# Shaping a minibinder for a flavodoxin domain

A tyrosine on a target helix is the landmark of this site, its ring flanked by an arginine and a run of small and aliphatic side chains. The target is a flavodoxin domain-containing protein from Schwartzia succinivorans, and the binder is a helical miniprotein of 63 residues. Nothing here comes from a binding experiment: every structure and outcome is a prediction.

Target sequence: MNKWKIVVSSVTGNTKKIADAMAEAVGTKAIDLKDASPETDGADIVAVGFWLWRGGPDPKTAEFLSRLHDTNVVLFATHAADAKSEHAVTALARAAYNVGPNCNIIATFSCQGQVSEAVLARRAKLPKDDPHTKSTGWITSKGHPNKEDIANAAEFAKKADHKLELLKKFMEKNKS

Starting binder: MKKFKNLSPSGKKKIKLAREVAFELFGDKPDDQFTLEKFWKVLFKEFSFSELKKIREKVLRNN

Folding the sequences together gives this model.
């Protein structure tokens, strides 16, 4: 098992639940982004989690990502849309764009998280023909992250750890 | 619109890059191929070539 540093930005606790599941799986504790430095602290993997904000990571998470360097990175996010929806794809790719120099993004994860009451209220005011009112993602997000999401997050962390072990072996064979 | 086959040589390079980024970020498994088709099209639409190139530099390669 590689050494992990897990940093999370969470408003409603959704992303925190995922971060905690990952942390338990890999034998560490998640650190709130506001308390985290960009230093690896001897970690082999720096995992950074955020909630979807305007098509990407929130600004504080984006700034933190830009300060990372010379490390392996895992990105994870929660959102109201369906898993692997275009919103999640865009948000994770925006996060990847922000990652600092000489980093290797080895894996990404996303799942649904329940929207706030404020978001529900704003969505209820949209015209019925608005594409957002026809989406079921915000409705189906209720109760998420659930037990299956937690189990999937734990399995994802273990698979990402194994992937890094394979990549280390590949790099060792290709040293000049 | 779904007229990707009539793109310029630079547009075809962007498709290849978007497919690579989608594969490296979101999946390398055969059962994700349908999802990867959707994801690279999203990346092509939402990101410039230079943005995709910067992302590509930050994901692991098989070479």
């Amino acid at each position: 098992m590689n050494k992990w540093k897990i940093v999370v930005s969470s408003v409603t606790g959704n992303t925190k639940k995922i971060a905690d599941a990952m942390a338990e799986a890999v034998g560490t504790k998640a650190i709130d982004l506001k308390d985290a430095s960009p230093e690896t602290d001897g970690a082999d993997i720096v995992a950074v989690g955020f909630w979807l904000w305007r098509g990407g990571p929130d600004p504080k998470t984006a700034e933190f990502l830009s300060r990372l360097h010379d490390t392996n990175v895992v990105l994870f996010a929660t959102h109201a849309a369906d898993a692997k929806s275009e919103h999640a794809v865009t948000a994770l790719a925006r996060a990847a764009y922000n990652v600092g120099p000489n980093c290797n993004i080895i894996a990404t994860f996303s799942c649904q998280g329940q929207v706030s009451e404020a978001v529900l209220a704003r969505r209820a005011k949209l015209p019925k023909d608005d594409p957002h009112t026809k989406s079921t993602g915000w409705i189906t997000s209720k109760g998420h992250p659930n037990k299956e999401d937690i189990a999937n997050a734990a399995e994802f962390a273990k698979k990402a750890d194994h992937k890094l072990e394979l990549l280390k072996k590949f790099m060792e064979k290709n040293k000049s | 619109m779904k007229k990707f086959k009539n793109l310029s040589p630079s547009g075809k390079k962007k498709i290849k890059l978007a497919r690579e980024v989608a594969f490296e970020l979101f999946g390398d498994k055969p059962d994700d191929q349908f999802t990867l088709e959707k994801f690279w099209k999203v990346l092509f639409k939402e990101f410039s070539f230079s943005e995709l190139k910067k992302i590509r530099e930050k994901v692991l390669r098989n070479n």

All mutations are in the binder, and all residues numbered above 63 belong to the target. Initially, binder Leu25, Phe26, Phe39, Leu43, Phe47 and Ile55 cover the target helix around Val89 and Ala93, while Lys58 reaches the backbone at and beyond the landmark, Tyr97. Each step is compared with the parent sequence, the best design so far.

## Step 1: I15A + K29Q + V42A

The combination is predicted to be beneficial and becomes the parent sequence. Gln29 hydrogen-bonds to the side chain and backbone of target Thr108, where lysine had no steady contact. Ala42 keeps Glu86 but releases Val89, and position 15 stays off the interface. The new hydrogen bonds are a plausible, though not isolated, cause.

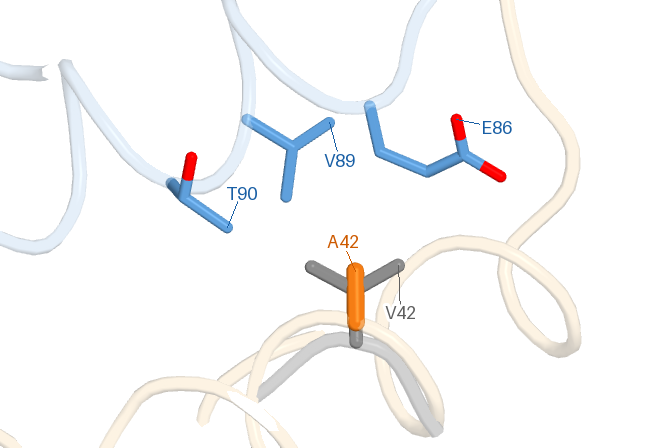
V42A beside target Glu86, Val89 and Thr90, with the old side chain gray, the new one orange and the target blue. These views use one predicted model apiece and draw its polar contacts as dashes; a bond that most other predictions lack is treated as absent in the text.

## Step 2: F34K + F47G + K58R

Predicted binding is much weaker, so the parent sequence stays. The pose shifts, and glycine removes the ring that covered target Thr90, Ala93 and Arg94. Arg58 keeps the hydrogen bonds to Tyr97 and Val99 but loses Ile105. Position 34 was marginal, so the other two mutations are likelier causes.

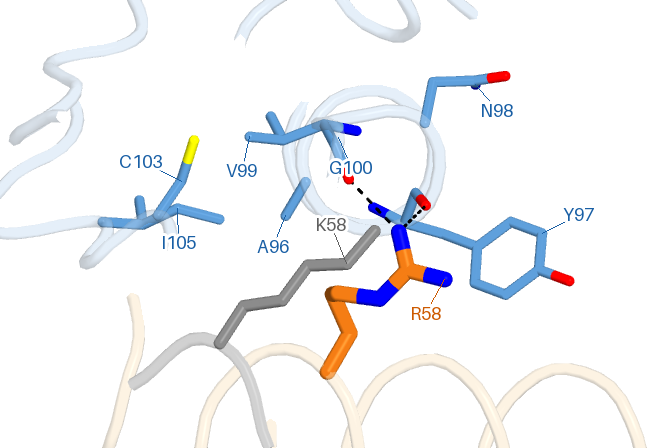
K58R near target Tyr97, Val99 and Ile105.

## Step 3: L25V + F34I + F47D

This variant scores far below the parent sequence and is discarded. No reliable complex is modelled. Valine shortens a leucine that reached target Ala93, Ala96, Ile105 and Thr108, while Asp47 replaces an aromatic ring with a charge, probably a poor exchange over nonpolar surface.

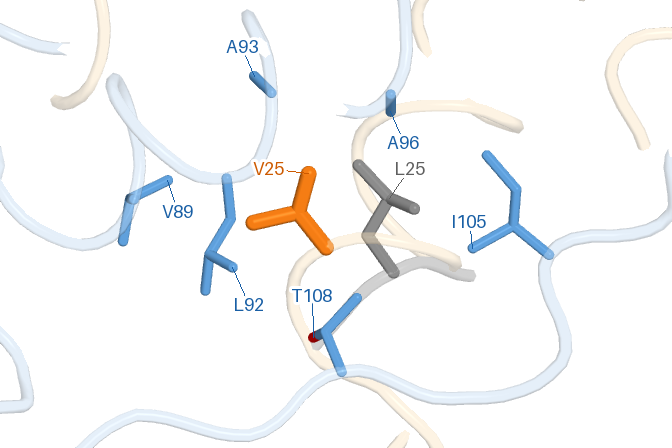
L25V near target Ala93, Ala96, Ile105 and Thr108.

## Step 4: F34M + K54L + I55F

These mutations are predicted to destabilize the complex severely and are dropped. The binder's placement becomes uncertain. In the parent sequence, Lys54 lies against target Tyr97, and Ile55 fits among Ala93, Ala96 and Tyr97, where phenylalanine may be too bulky.

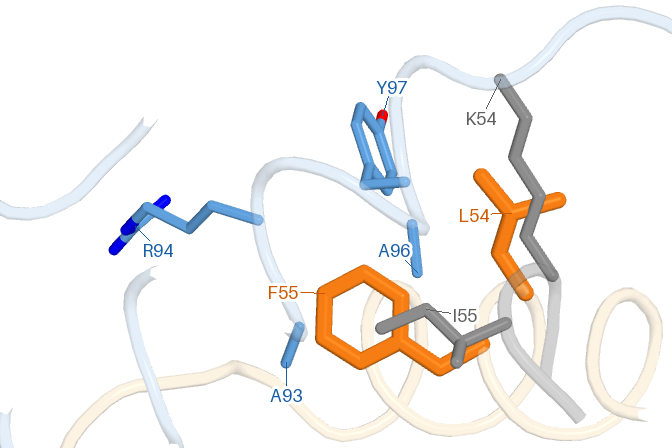
I55F and K54L beside target Ala93, Ala96 and Tyr97.

## Step 5: F34E + F39Y + E51Q

The set is predicted to be neutral and is not kept. Tyr39 adds target Lys84 and Glu86 to its Val89 contact. Gln51 stays on Tyr97 but loses the salt bridge to Arg94. Either these changes cancel or neither matters much.

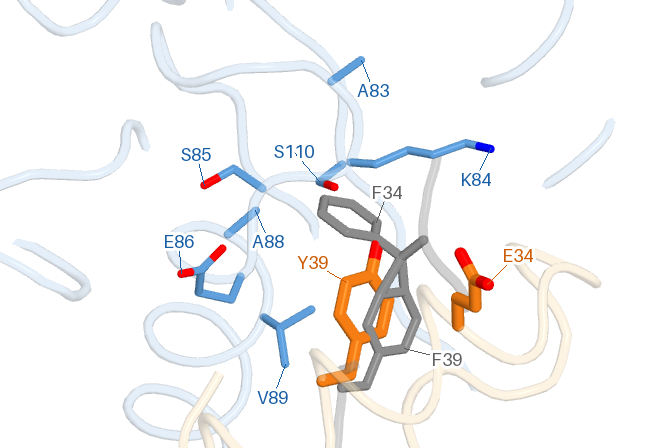
F39Y and F34E with target Lys84, Glu86, Val89 and Ser110.

## Step 6: F26L + A42L + E51D

Predicted binding is far weaker, and the variant is set aside. Leu26 loses the ring's contacts with target Val89 and Leu92, and the shorter Asp51 misses Arg94. Leu42 adds bulk but no new partner. Since step 5 tolerates losing the salt bridge, poorer packing is the likelier explanation.

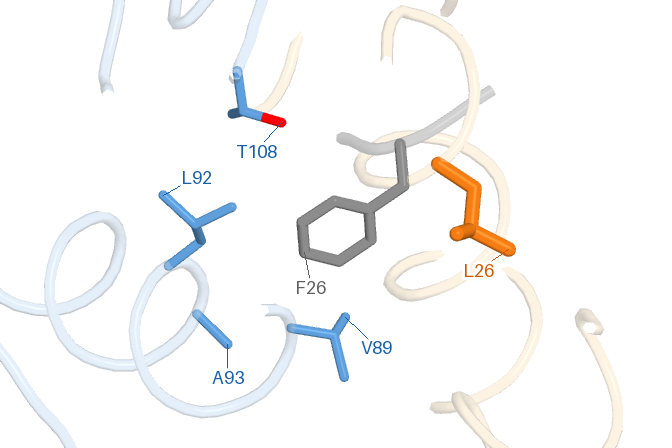
F26L near target Val89 and Leu92.

## Step 7: L25Q + A42I + E46I

The trio is predicted to be strongly deleterious and goes no further. The model finds no convincing arrangement. Gln25 puts a polar amide where leucine met target Ala93, Ala96 and Ile105, although the new isoleucines, at positions facing Glu86 and Thr90, may also contribute.

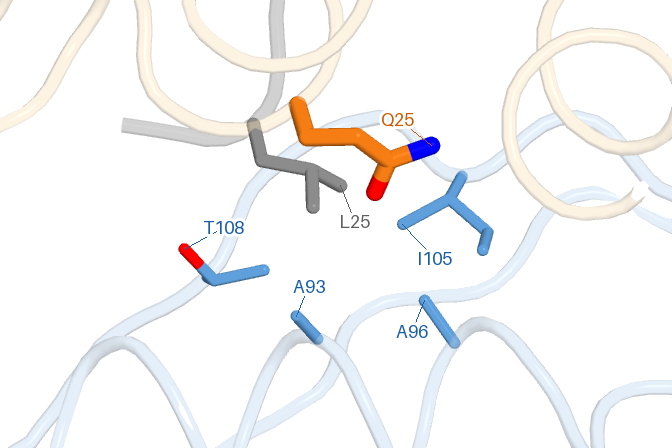
L25Q near target Ala93, Ala96 and Ile105.

## Step 8: L43A + I55L + R61H

The design scores far below the parent sequence, which stands. Ala43 no longer reaches target Val89, and Leu55 loses Ala93. His61 trades contacts with Asn102 and Asn104 for Ile106 and Leu167. Thinner coverage of the target helix may outweigh the new packing at the binder's tail.

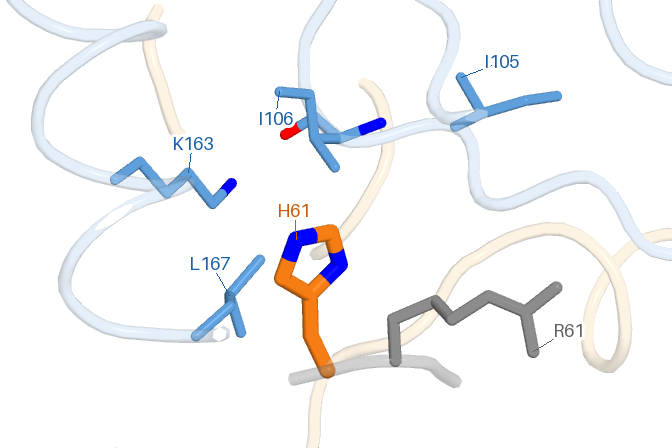
R61H near target Ile106 and Leu167, with the old binder laid onto the new pose.

## Step 9: F26L + Q29D + K58F

A large destabilization of the complex is predicted, and nothing is retained. Leu26 again loses target Val89 and Leu92, and Asp29 gives up Thr108. Phe58 still meets Val99 and Ile105, but a phenyl ring cannot donate lysine's hydrogen bonds to the Tyr97 and Val99 backbone.

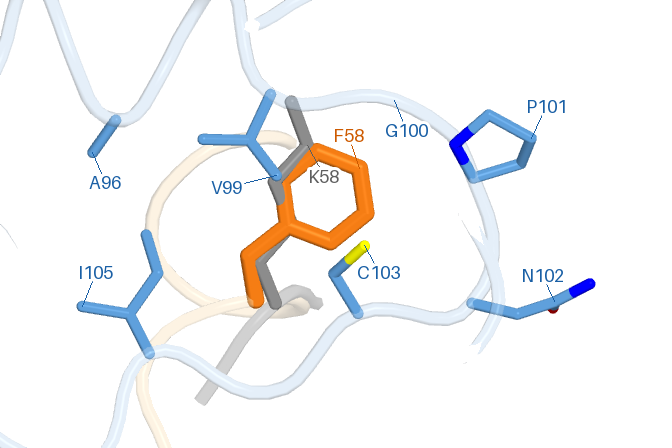
F26L's companion mutation K58F near target Val99 and Ile105.

## Step 10: N6D + F26M + R61P

Predicted binding is stronger, and this becomes the parent sequence. Flexible Met26 keeps target Val89, which leucine did not, though it releases Leu92. The Pro61 backbone hydrogen-bonds to Lys163, replacing arginine's contacts with Asn102 and Asn104, and Asp6 stays clear of the target. Elsewhere, binder Asp32 pairs with Lys84 and Leu25 gains Val89, but other contacts lapse, so no single cause stands out.

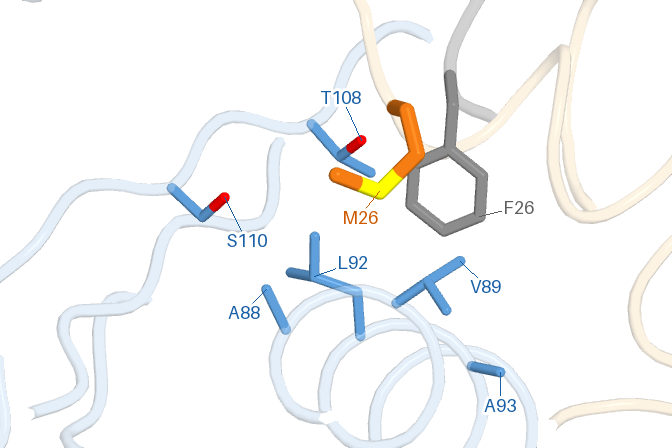
F26M near target Val89 and Leu92.

## Step 11: L43D + F47Y + K58D

The variant scores far lower and is abandoned. It has no dependable binding geometry. Asp43 brings charge to a position touching target Val89 and Thr90, while Asp58 offers a carboxylate to backbone carbonyls that need a donor. The effect of Tyr47 cannot be separated from these.

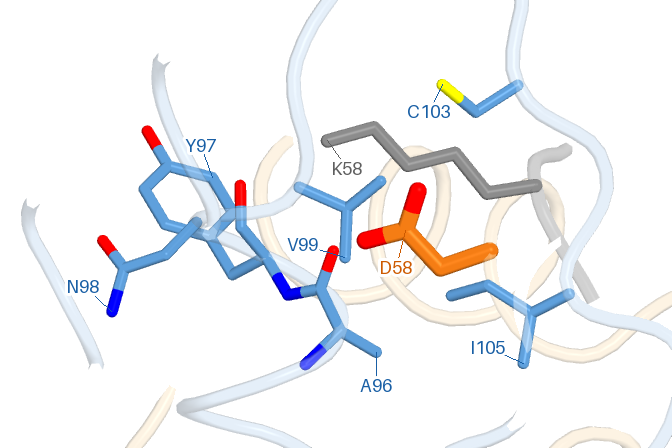
K58D near target Ala96, Tyr97 and Val99, with the variant laid onto the earlier design's pose.

## Step 12: E24R + E46K + V59P

This set is predicted to be deleterious, so the parent sequence remains. Lys46 touches target Thr90 and makes a backbone hydrogen bond to Arg94, but the glutamate's salt bridge to that arginine is gone. Pro59 only grazes Ile105, and binder Pro61 loses Lys163, suggesting a disturbed tail. Arg24 makes no steady contact.

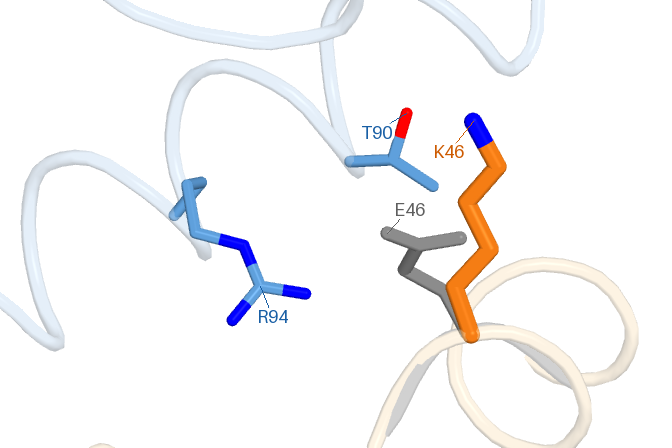
E46K beside target Thr90 and Arg94.

## Step 13: D31T + F39H + E51Q

Predicted binding is essentially unchanged, and the set is not adopted. His39 keeps target Glu86 and Val89, and its ring nitrogen allows a hydrogen bond to the Ser85 backbone. Thr31 forfeits a salt bridge with Lys84, perhaps offsetting that gain. Gln51 still rests on Tyr97.

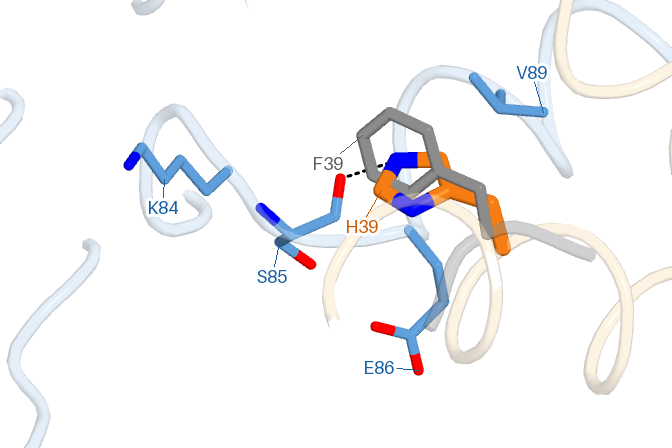
F39H near target Ser85, Glu86 and Val89.

## Step 14: K38I + F39Y + P61R

The design scores level with the parent sequence, which is kept. Tyr39 has the same partners as phenylalanine. Ile38 holds target Glu86 but drops a hydrogen bond to Lys84, and Arg61 only brushes Lys163. These peripheral bonds appear dispensable, though new packing by binder Leu25 and Met26 may compensate.

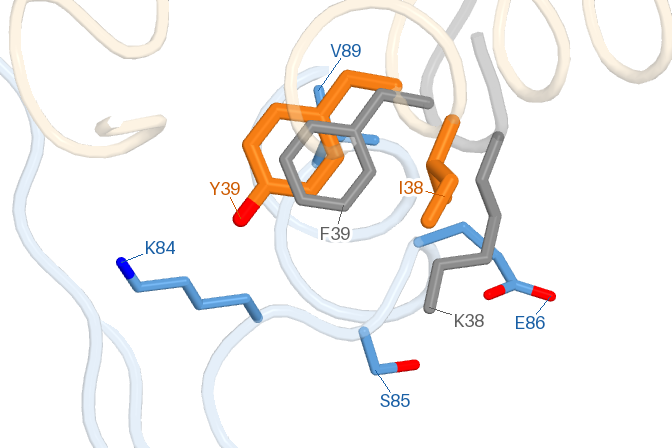
F39Y and K38I beside target Lys84, Glu86 and Val89.

## Step 15: D31P + T35L + F47L

The predicted effect is neutral, and the parent sequence continues. Leu47 retains little of the ring's contact with target Ala93 and Arg94. Pro31 loses the Lys84 salt bridge, while Leu35 settles against that lysine. Position 47 can evidently take another large hydrophobic residue in this setting.

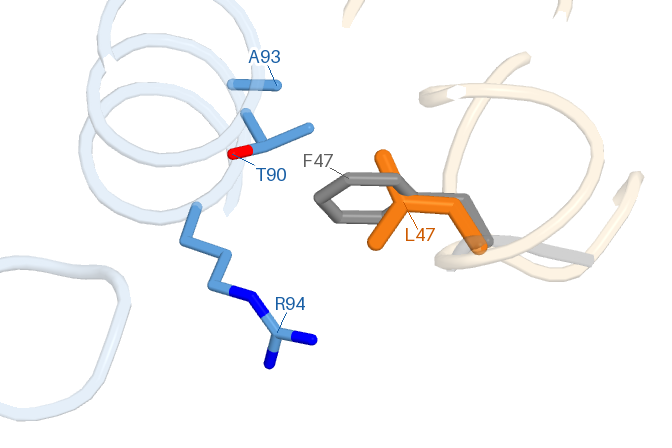
F47L near target Thr90, Ala93 and Arg94.

## Step 16: L25F + K38L + E51Q

These changes are predicted to destabilize the complex greatly and are rejected. Phe25 touches more target residues, including Leu92, but loses the backbone hydrogen bond to Thr108, and binder Met26 leaves Val89. Leu38 loses its bond to Lys84. E51Q and a similar change at 38 appear in neutral steps, so the bulkier Phe25 is the main suspect.

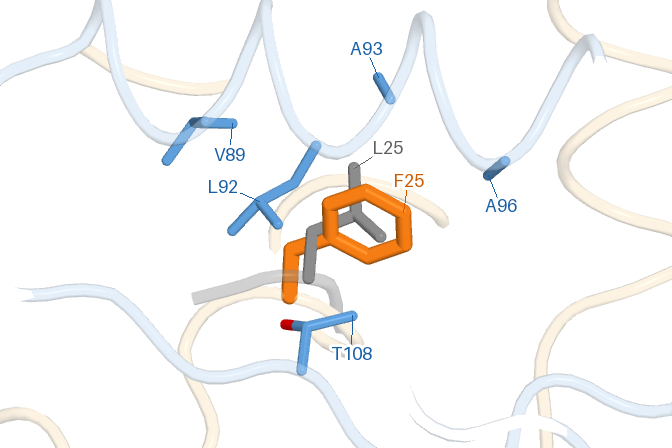
L25F among target Val89, Leu92, Ala93 and Thr108.

## Step 17: L25A + E46M + K54G

Predicted binding is much weaker, and the variant is dropped. Ala25 keeps the backbone bond to target Thr108 but loses Val89 and Ala93. Met46 replaces the Arg94 salt bridge with packing. Gly54 leaves Tyr97 and may also loosen its own helix.

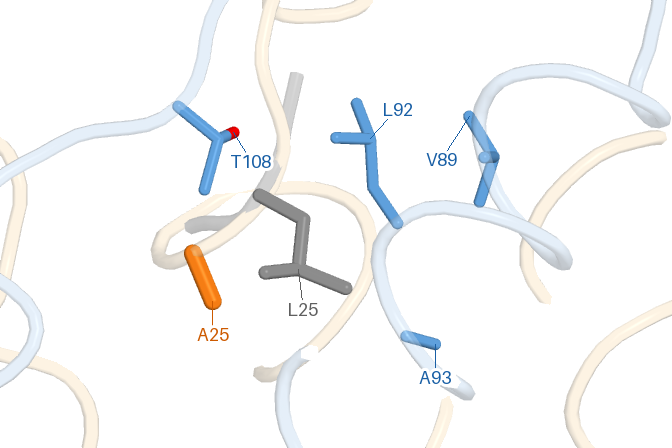
L25A near target Val89, Ala93 and Thr108.

## Step 18: A22S + E24Q + I55L

The combination is predicted to be neutral and is not carried forward. Leu55 keeps target Ala93 and Tyr97 and adds Ala96, while positions 22 and 24 remain marginal or out of contact. This suggests that I55L alone does not explain step 8.

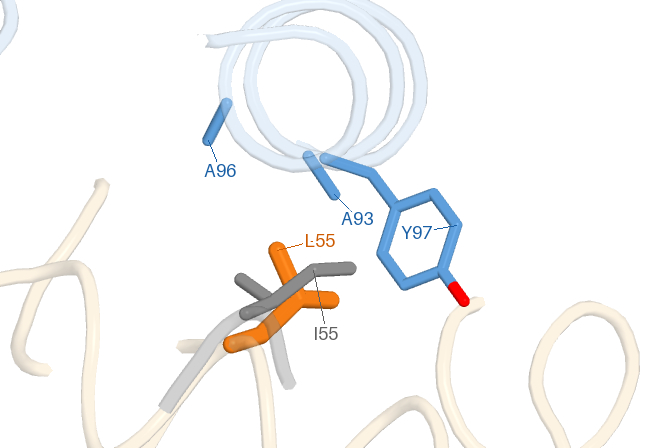
I55L beside target Ala93, Ala96 and Tyr97.

## Step 19: E24R + P30V + F39H

This variant scores above the parent sequence and replaces it. His39 hydrogen-bonds to the backbone of target Lys84 and Ser85 while keeping Glu86 and Val89. Arg24 grazes Thr108, Val30 has no steady contact, and binder Leu25 gains Leu92 and Thr108. Because step 13 also contains F39H and is neutral, the benefit probably depends on the combination.

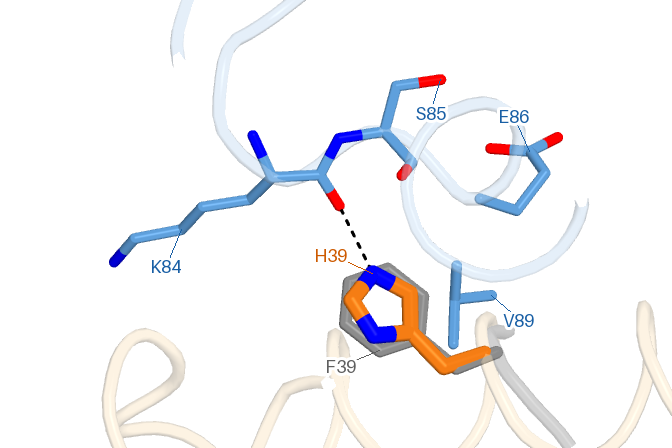
F39H near target Lys84, Ser85, Glu86 and Val89.

## The resulting design

The best design combines steps 1, 10 and 19. It scores far above the starting binder, with a confidently predicted interface.

Final binder: MKKFKDLSPSGKKKAKLAREVAFRLMGDQVDDQFTLEKHWKALFKEFSFSELKKIREKVLPNN

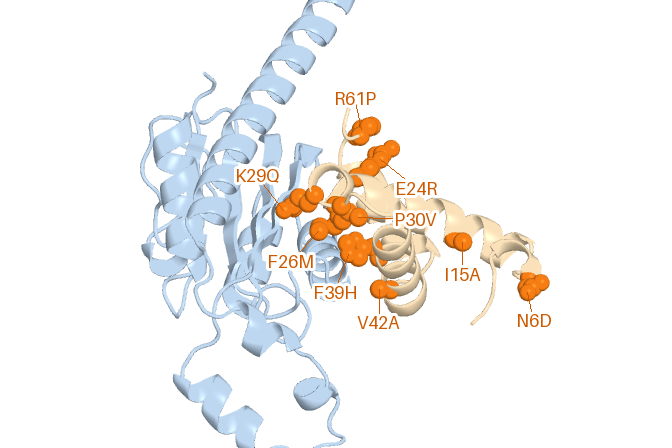
The whole final complex, with the target pale blue, the binder pale orange and side chains that differ from the start as orange spheres.

## What the target asks of a binder

The predictions favor closely fitted hydrophobic coverage of target Val89, Leu92, Ala93 and Tyr97. Binder position 25 does best as leucine, since every smaller, larger or polar replacement belongs to a far poorer variant. Position 26 favors methionine or phenylalanine over leucine. Leucine suits 43, phenylalanine or leucine suits 47, and isoleucine or leucine suits 55, with Lys54 alongside Tyr97.

Around this core, the predictions favor hydrogen bonds to the target backbone: Lys58 to Tyr97 and Val99, Gln29 to the Thr108–Ser110 strand, and His39 to Lys84 and Ser85. The binder's tail pairs with Ile105. Small Ala42 suits the space beside Glu86, and glutamate is preferred at 46, near Arg94, whereas 31, 38 and 51 are more tolerant.

The changes to avoid are acids or very small residues at 43 and 47, aromatic bulk at 25 or 55, and replacement of Lys58. Because mutations always come in groups here, each preference is an inference.